The starting design is a nanobody (VHH) of 123 residues, set against a metal-dependent transcriptional regulator from Thermotogota. The target sequence may cover just one domain of that protein.

Target: MTRGRKKVLTSALEDYIKVIFDLTQAAPVARVKDIAESVGVSLPSVTNAMKRLKDLGYVNYEKYGLIYLSEEGKKRAITLIRVHQLLDAFFVDLVGMPANVSSNLSCRIEHFLDQRTEERSARFITILKKIKTGEPEAYNDLERFLQEKPG

Starting nanobody: QVQLVESGGGLVQAGGSLRLSCAASGRNLNYFYVGWFRQAPGKERESVAAIDGITGSTHYADSVKGRFTISRDNSKNTVYLQMNSLKPEDTAVYYCAAGFIPGSTSPDDYDYWGQGTQVTVSS

Structure prediction before any mutation:
């Protein structure tokens, strides 16, 4: 029986996973206060989110209340970061959208994509960039077409 | 929209060392799979070493394992290739490349390329 594409993890919780991943690149654990500052929310909100993420198996506590991602949490963070990067490459490099518009869109869209979609999208973008390099006049025509008003 | 510039190549005697640099502009290399490739005259371009910008995981070709080390400096948006115990067979043009496909050793899977830097190892 197919269950569809429903997520176990909410988009709001996934944003916490990304923040924890970023904070744990320079240090082995993250502190609740640093997470709160990065996300821009109250300490109780972070505490509630951490309890939920622990129950779902995406975070662990180090001694003295410090937080780090589980292996599953790291995998999800990496996929989200790669998906965001791919969406930015598509919108900015190929469609020609402003970076701030692209980043906002990518942050919203990334939560709906999984690893398989990420892998296929990476290959698609790679071939499109090869076409751009090998057929620069055709790609310039596409850019002009995208900026023209429909007749 | 990533520009890659290699530097650090040159002439060195067998047994010597060189450090290649790949400086990026436009976008942060932390978001890419970054590889070093080399091409000797009359041969196909081959993978030498790679680093996953997100995870930090590294990969090396068997012919350079134990002699070459890939690393990164995120503050300078630069990837390095430390080449030790150089052999005449390491003589090639070395290229830096960046792409989105983790774990790839195929040049066809990389999106952005530098212009290359010559490494010549004399006997």
């Amino acid at each position: 029986m197919t269950r569809g594409r429903k997520k176990v993890l909410t988009s709001a919780l996934e944003d916490y996973i990304k923040v924890i991943f970023d904070l744990t690149q320079a240090a082995p654990v993250a502190r609740v206060k640093d997470i709160a500052e990065s996300v821009g929310v109250s300490l109780p909100s972070v505490t509630n989110a951490m309890k939920r993420l622990k129950d779902l198996g995406y975070v662990n506590y180090e001694k003295y209340g410090l937080i780090y991602l589980s292996e599953e949490g790291k995998k999800r963070a990496i996929t989200l970061i790669r998906v965001h990067q791919l969406l930015d490459a598509f919108f900015v490099d190929l469609v020609g959208m402003p970076a701030n518009v692209s980043s906002n869109l990518s942050c919203r869209i990334e939560h709906f994509l999984d690893q398989r979609t990420e892998e296929r999208s990476a290959r698609f973008i790679t071939i499109l960039k090869k076409i751009k390099t090998g057929e620069p006049e055709a790609y310039n025509d596409l850019e002009r077409f995208l900026q023209e008003k429909p007749g | 929209q990533v520009q890659l510039v290699e530097s650090g190549g040159g002439l060195v005697q067998a047994g010597g060392s060189l450090r290649l640099s790949c400086a990026a502009s436009g976008r942060n290399l932390n978001y890419f799979y970054v590889g070093w490739f080399r091409q000797a005259p009359g041969k196909e371009r081959e993978s030498v070493a790679a680093i996953d910008g997100i995870t930090g995981s590294t990969h090396y070709a068997d012919s350079v394992k134990g002699r070459f080390t890939i690393s990164r400096d995120n503050s300078k948006n630069t990837v390095y290739l430390q080449m030790n115990s150089l052999k005449p067979e390491d003589t090639a043009v070395y290229y830096c490349a960046a792409g989105f496909i983790p774990g790839s050793t195929s040049p066809d899977d990389y999106d952005y390329w530098g212009q290359g830097t010559q490494v010549t190892v004399s006997s």

Structures and binding outcomes here all come from computation, with nothing measured. Numbering runs sequentially along each chain and follows no antibody scheme.

All three binder loops meet a largely helical target surface. In CDR1, Arg27 reaches target Gln85 and Asp93. In CDR2, Asp52 forms a salt bridge with target Arg82, while Ile54 lies against target Phe21, Ile78, Ile81 and Arg82. CDR3 lays Phe100 and Ile101 across the helices, and its Asp108, Asp111 and Tyr112 engage target Thr126, Lys129, Lys130 and Asp93.

## Trial 1: positions 30, 102 and 109

With Asn30→Arg/Pro102→Arg/Asp109→Ser, predicted binding is stronger. In CDR1, Arg30 forms a salt bridge with target Asp22, where asparagine had no stable partner. In CDR3, Pro102 rested on target Arg82; its replacement pairs with target Glu118 and Glu119, despite the nearby like charge of Arg82. Ser109 stays marginal. The new charge pairs may explain the gain, though no change is tested alone. This becomes the running best.

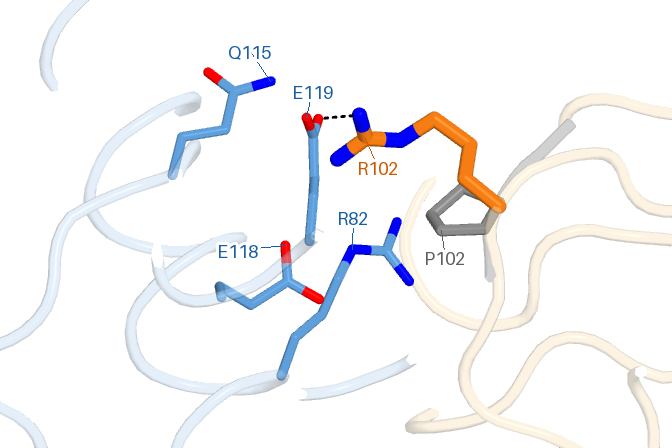
Pro102→Arg beside target Arg82, Gln115, Glu118 and Glu119, with the old side chain gray, the new one orange and target residues blue. The close-ups each come from a single predicted structure, whose polar contacts are dashed; the text goes by what most predictions agree on, which may be fewer bonds.

## Trial 2: positions 31, 55 and 112

Tyr31→Gln/Thr55→Trp/Tyr112→Glu makes the modelled interaction much weaker. Previously, Tyr31 in CDR1 lay against target Ile81 and Gln85, Thr55 in CDR2 met target Ile78, and Tyr112 in CDR3 hydrogen-bonded to target Asp93 and Lys129. The variant cannot be placed reliably, so crowding by tryptophan and repulsion between Glu112 and target Asp93 are only possibilities.

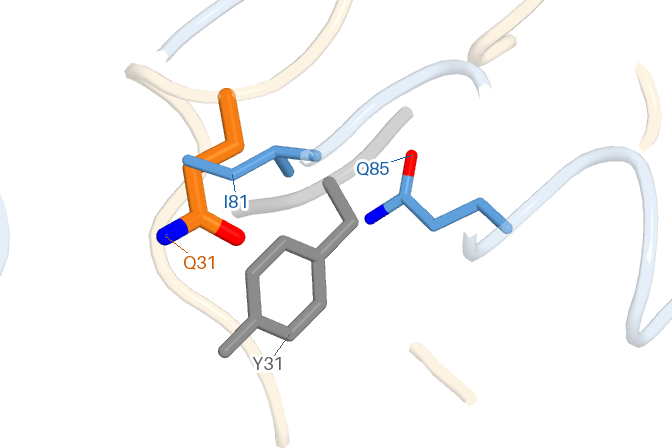
Tyr31→Gln with target Ile81 and Gln85.

## Trial 3: position 55

The Thr55→Asn variant is predicted to bind more weakly. Threonine in this CDR2 position sits against target Ile78, which asparagine only grazes. A small branched side chain with a methyl group probably suits that hydrophobic neighbour better than a polar amide.

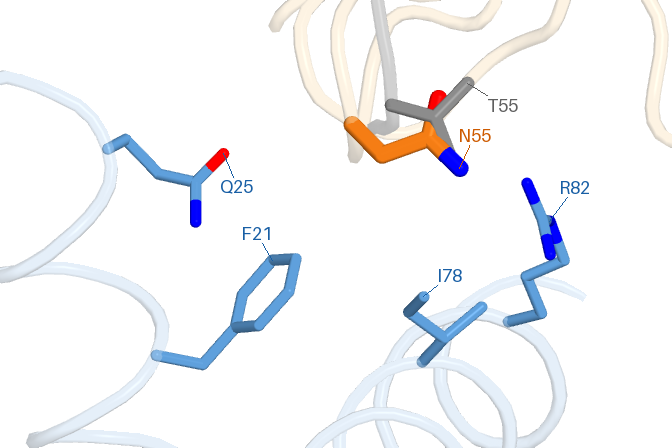
Thr55→Asn among target Phe21, Gln25, Ile78 and Arg82.

## Trial 4: positions 30, 55 and 102

Predicted binding is weaker after Arg30→Tyr/Thr55→Asp/Arg102→Phe. Tyr30 exchanges the salt bridge with target Asp22 for contact with target Phe21 and Gln25. Phe102 leans on target Arg82 and gives up the glutamates, while Asp55 scarcely reaches target Ile78. Binder Tyr33 also loses its hold on target Arg82. The new aromatic contacts apparently do not offset these combined losses.

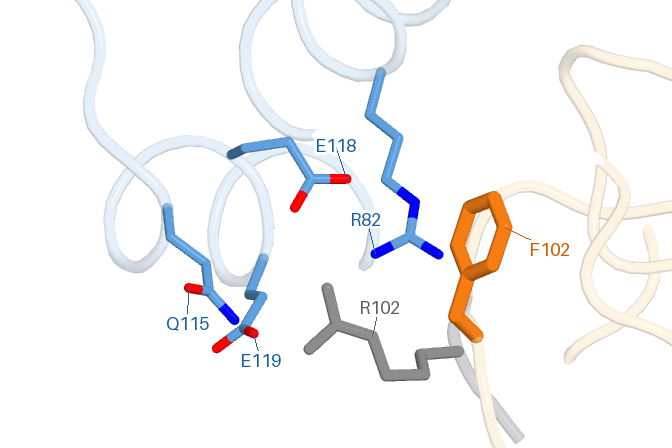
Arg102→Phe near target Arg82, Gln115, Glu118 and Glu119.

## Trial 5: positions 101 and 112

Under Ile101→Arg/Tyr112→Phe, both in CDR3, the modelled interaction gets weaker. Ile101 covered target Ala122, Arg123 and Thr126; arginine instead forms a salt bridge with target Glu118. Phe112 lacks the hydroxyl for hydrogen bonding, and the bonds to target Asp93 and Lys129 disappear. Either loss could outweigh the added charge pair.

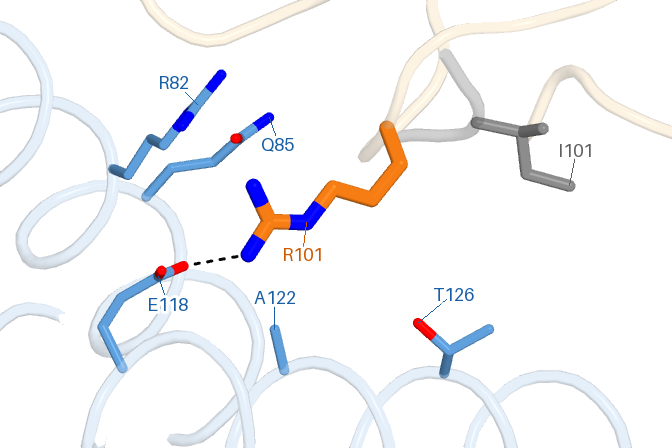
Ile101→Arg, with the old binder laid onto the new pose, near target Arg82, Gln85, Glu118, Ala122 and Thr126.

## Trial 6: position 32

Phe32→Trp leaves predicted binding about the same. This CDR1 phenylalanine only brushes target Gln85, and the larger ring finds no lasting partner. Binder Tyr33 loses contact with target Arg82, and binder Arg27 fits less closely against target Asp88, without evident cost. The running best keeps Phe32.

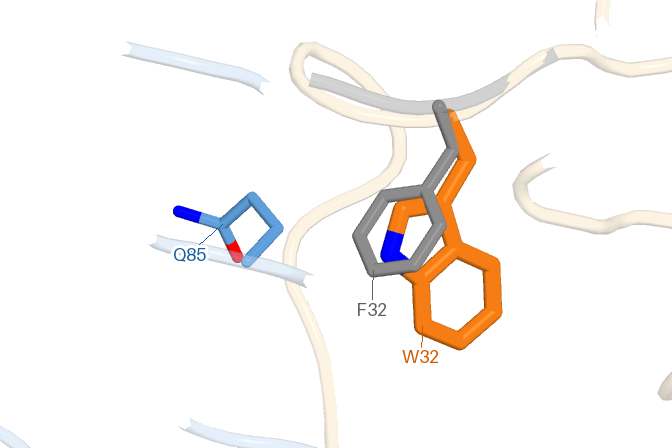
Phe32→Trp beside target Gln85.

## Trial 7: position 33

With Tyr33→Lys, the nanobody is predicted to bind more weakly. The CDR1 tyrosine lies against target Arg82 and hydrogen-bonds to it, whereas lysine makes no consistent contact. Trial 6 lost the same contacts harmlessly, so they are not the whole explanation. Removing the ring, or bringing positive charge near an arginine, may also matter.

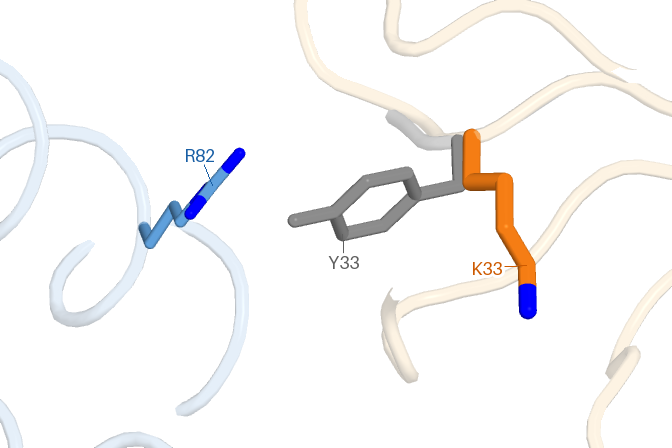
Tyr33→Lys beside target Arg82.

## Trial 8: positions 30 and 108

The modelled interaction is essentially unchanged by Arg30→Lys/Asp108→Trp. Lys30 does not hold the salt bridge to target Asp22. In CDR3, Trp108 replaces the charge pair with target Lys130 by resting on Ile127 and Lys130, and both it and binder Tyr110 gain backbone hydrogen bonds to that lysine. Gains and losses may cancel. Neither change is kept.

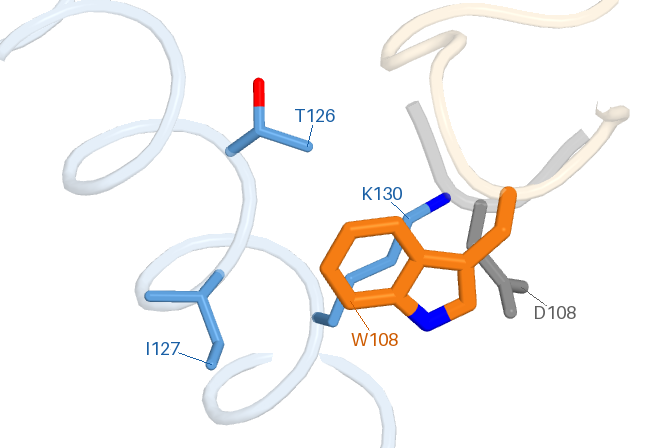
Asp108→Trp near target Thr126, Ile127 and Lys130.

## Trial 9: positions 52, 100 and 109

Asp52→Ile/Phe100→Leu/Ser109→Gln gives far weaker predicted binding. The changes remove the CDR2 charge that paired with target Arg82 and the CDR3 ring that covered target Gln85, Leu86 and Ala89. Ser109 had only skimmed target Thr126, making the other two likelier causes, but the variant's pose is too uncertain to tell.

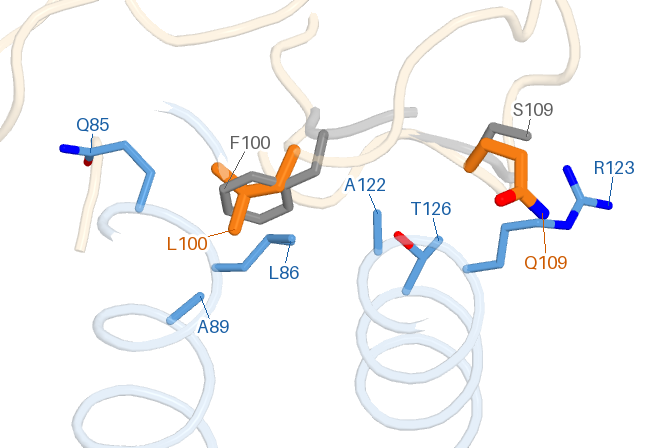
Phe100→Leu and Ser109→Gln, with the variant laid onto the earlier design's pose, near target Gln85, Leu86, Ala89, Ala122, Arg123 and Thr126.

## Trial 10: positions 31 and 109

After Tyr31→Ala/Ser109→Asp, the modelled interaction gets stronger. Ala31 keeps contact with target Gln85 but lets go of Ile81. Binder Phe32 now settles against target Gln85, and binder Phe100 reaches target Ala122. Position 109 regains its original aspartate and remains peripheral. The smaller residue at 31 may let the loops seat more closely, although its effect is not isolated. Both changes enter the running best.

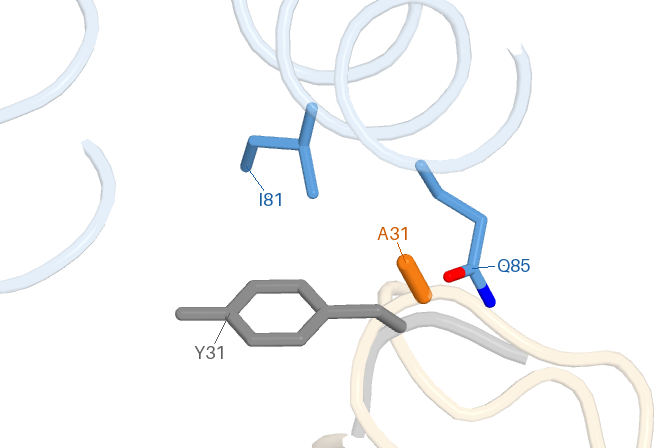
Tyr31→Ala with target Ile81 and Gln85.

## Trial 11: position 52

Predicted binding is much weaker with Asp52→Gly. Glycine has no side chain to pair with target Arg82, and no trustworthy pose emerges. Because this change comes alone, it marks the CDR2 aspartate as important, probably through its salt bridge, though added loop flexibility could contribute.

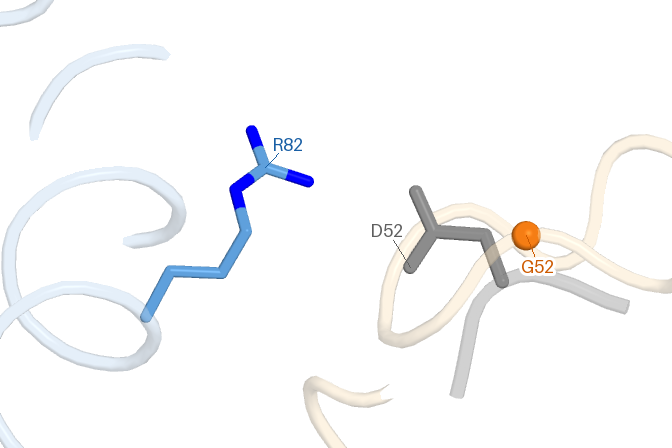
Asp52→Gly beside target Arg82.

## Trial 12: position 111

The design carrying Asp111→Phe is predicted to bind more tightly. The CDR3 aspartate hydrogen-bonded to target Thr126 and lay against Thr126 and Lys129. Phenylalanine spreads across target Ala89, Asp93, Leu94, Ile125, Thr126 and Lys129, with a backbone hydrogen bond to Lys129. Burying a ring in this partly hydrophobic patch seems to outweigh the contacts lost elsewhere, including binder Thr55 with target Ile78 and the bond from binder Tyr112 to target Lys129. Phe111 is carried forward.

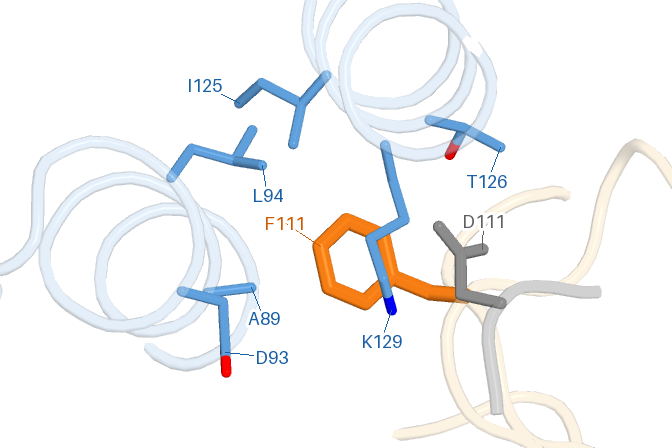
Asp111→Phe among target Ala89, Asp93, Leu94, Ile125, Thr126 and Lys129.

## Trial 13: positions 33, 100 and 111

With Tyr33→Asp/Phe100→Tyr/Phe111→Glu, the modelled interaction gets far weaker. Asp33 fails to engage target Arg82 despite its opposite charge. Tyr100 keeps target Leu86 and Ala89 but trades Gln85 for Lys129. Glu111 retreats to target Thr126 and Lys129, much like the earlier aspartate. Uncovering the hydrophobic patch probably accounts for part of the drop.

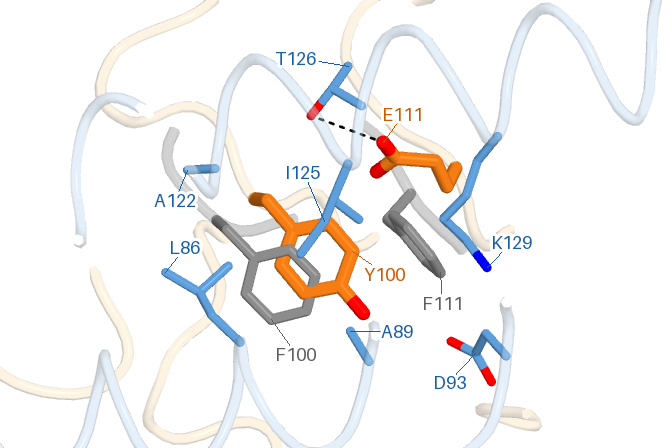
Phe100→Tyr and Phe111→Glu near target Leu86, Ala89, Asp93, Ala122, Ile125, Thr126 and Lys129.

## Trial 14: positions 27 and 100

The Arg27→His/Phe100→Val variant is predicted to bind much more weakly. In CDR1, Arg27 had been paired with target Asp88; histidine loses that salt bridge and just grazes target Gln85. Val100 touches target Leu86 and Ala122 but no longer Gln85 or Ala89, suggesting it is too small for the space. Binder Tyr33 also comes away from target Arg82.

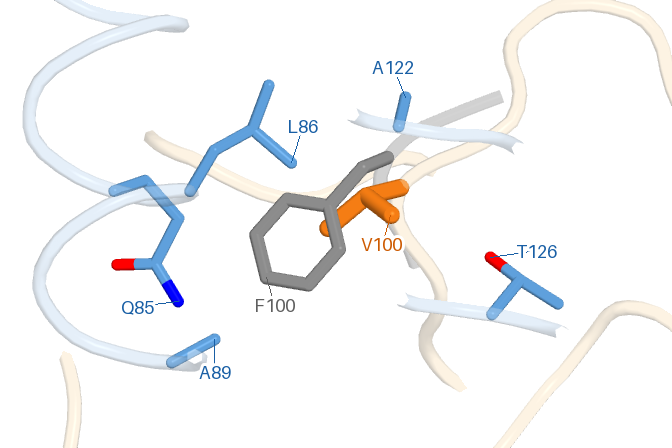
Phe100→Val with target Gln85, Leu86, Ala89, Ala122 and Thr126.

## Trial 15: positions 52 and 100

For Asp52→Trp/Phe100→Val, predicted binding is far weaker. A bulky neutral ring replaces the charged partner of target Arg82, while CDR3 loses the ring that lay over target Gln85, Leu86 and Ala89. The model finds no dependable placement, and the two effects cannot be separated.

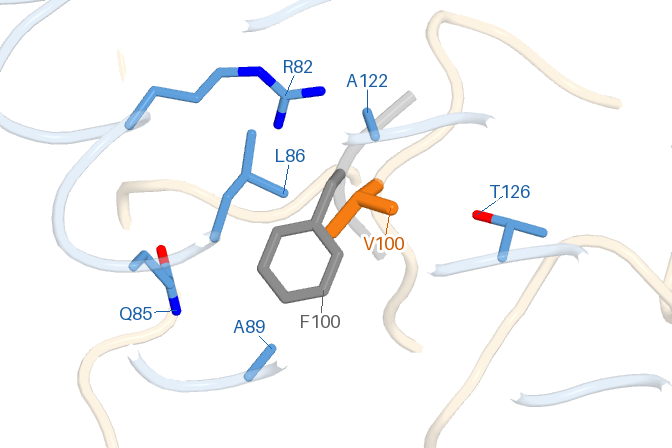
Phe100→Val near target Arg82, Gln85, Leu86, Ala89, Ala122 and Thr126.

## Trial 16: position 52

Asp52→Asn makes the modelled interaction weaker. Asparagine has nearly the same shape and still hydrogen-bonds to target Arg82, but cannot form a salt bridge. Framework residue Gln1 of the binder also loses its backbone bond to target Asp93. The decline is milder than with glycine, suggesting that a polar group of this size helps and a negative charge helps more.

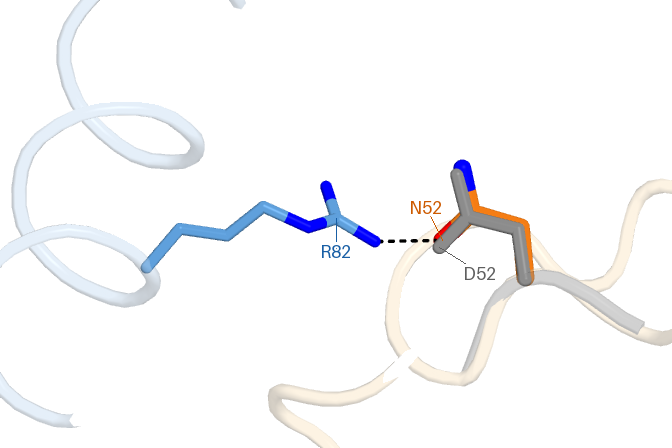
Asp52→Asn beside target Arg82.

## Trial 17: positions 32 and 101

With Phe32→His/Ile101→Gln, the nanobody is predicted to bind more weakly. His32 preserves the contact with target Gln85. Gln101 keeps only target Arg123, leaving Ala122 and Thr126. Together with trial 5, this hints that position 101 needs a hydrophobic side chain, though it is never changed alone.

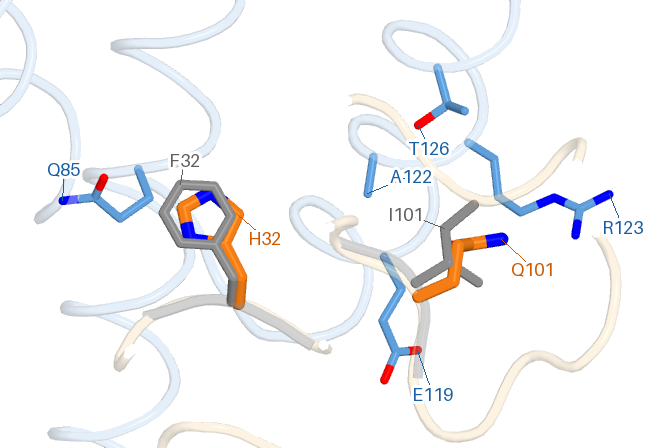
Ile101→Gln and Phe32→His near target Gln85, Glu119, Ala122, Arg123 and Thr126.

## Trial 18: position 27

Predicted binding holds about level with Arg27→Asn. The salt bridge to target Asp88 goes, but asparagine nestles against target Gln85 and hydrogen-bonds to it. That charge pair thus looks replaceable, which points tentatively to Val100 as the larger problem in trial 14. The running best keeps Arg27.

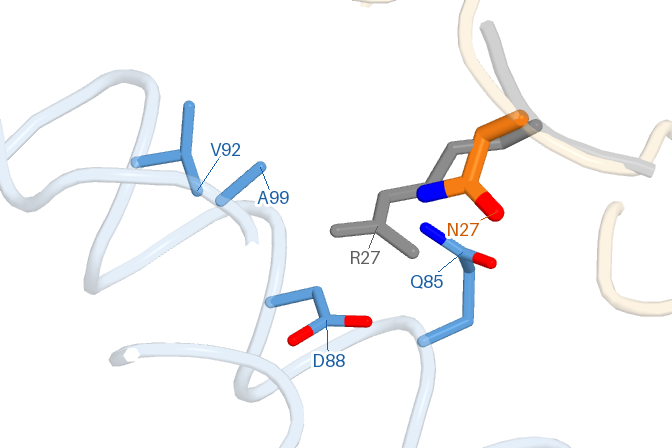
Arg27→Asn among target Gln85, Asp88, Val92 and Ala99.

## The final design

The overall best is the design from trial 12: QVQLVESGGGLVQAGGSLRLSCAASGRNLRAFYVGWFRQAPGKERESVAAIDGITGSTHYADSVKGRFTISRDNSKNTVYLQMNSLKPEDTAVYYCAAGFIRGSTSPDDYFYWGQGTQVTVSS

It differs from the start by Asn30→Arg/Tyr31→Ala/Pro102→Arg/Asp111→Phe. It is predicted to bind far more tightly, and its interface is modelled with confidence.

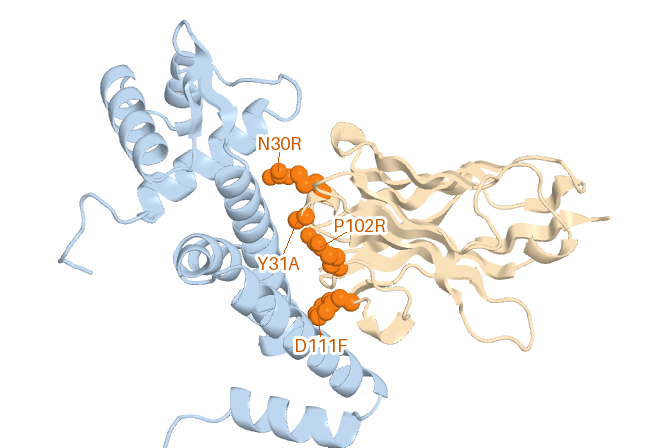
The whole final complex, with the target pale blue, the binder pale orange and side chains that differ from the start as orange spheres.

## What this target wants

The predictions favor a hydrophobic CDR3 face beside a well-placed charge pair. Binder Phe111 covers the target patch around Ala89, Leu94 and Ile125, and is the only improvement traced to a single change. Phe100 over target Gln85, Leu86 and Ala89, and Ile101 over target Ala122, Arg123 and Thr126, also appear important, although the evidence comes from combined changes.

At target Arg82, the predictions favor a short acidic side chain at binder position 52, with Tyr33 alongside and Ile54, never varied, against the neighbouring hydrophobic residues. Threonine at 55 and a small residue at 31 fit well, and Tyr112 supplies a hydrogen bond to target Asp93. Arg30 pairs with target Asp22, whereas the early salt bridges of Arg102 are not among the final design's steady contacts. Binder positions 27, 32 and 108 tolerate some substitution.

The changes to avoid, by these predictions, are removing the charge at 52, shrinking the ring at 100, placing charged residues at 33 or 111, and making 101 or 55 more polar.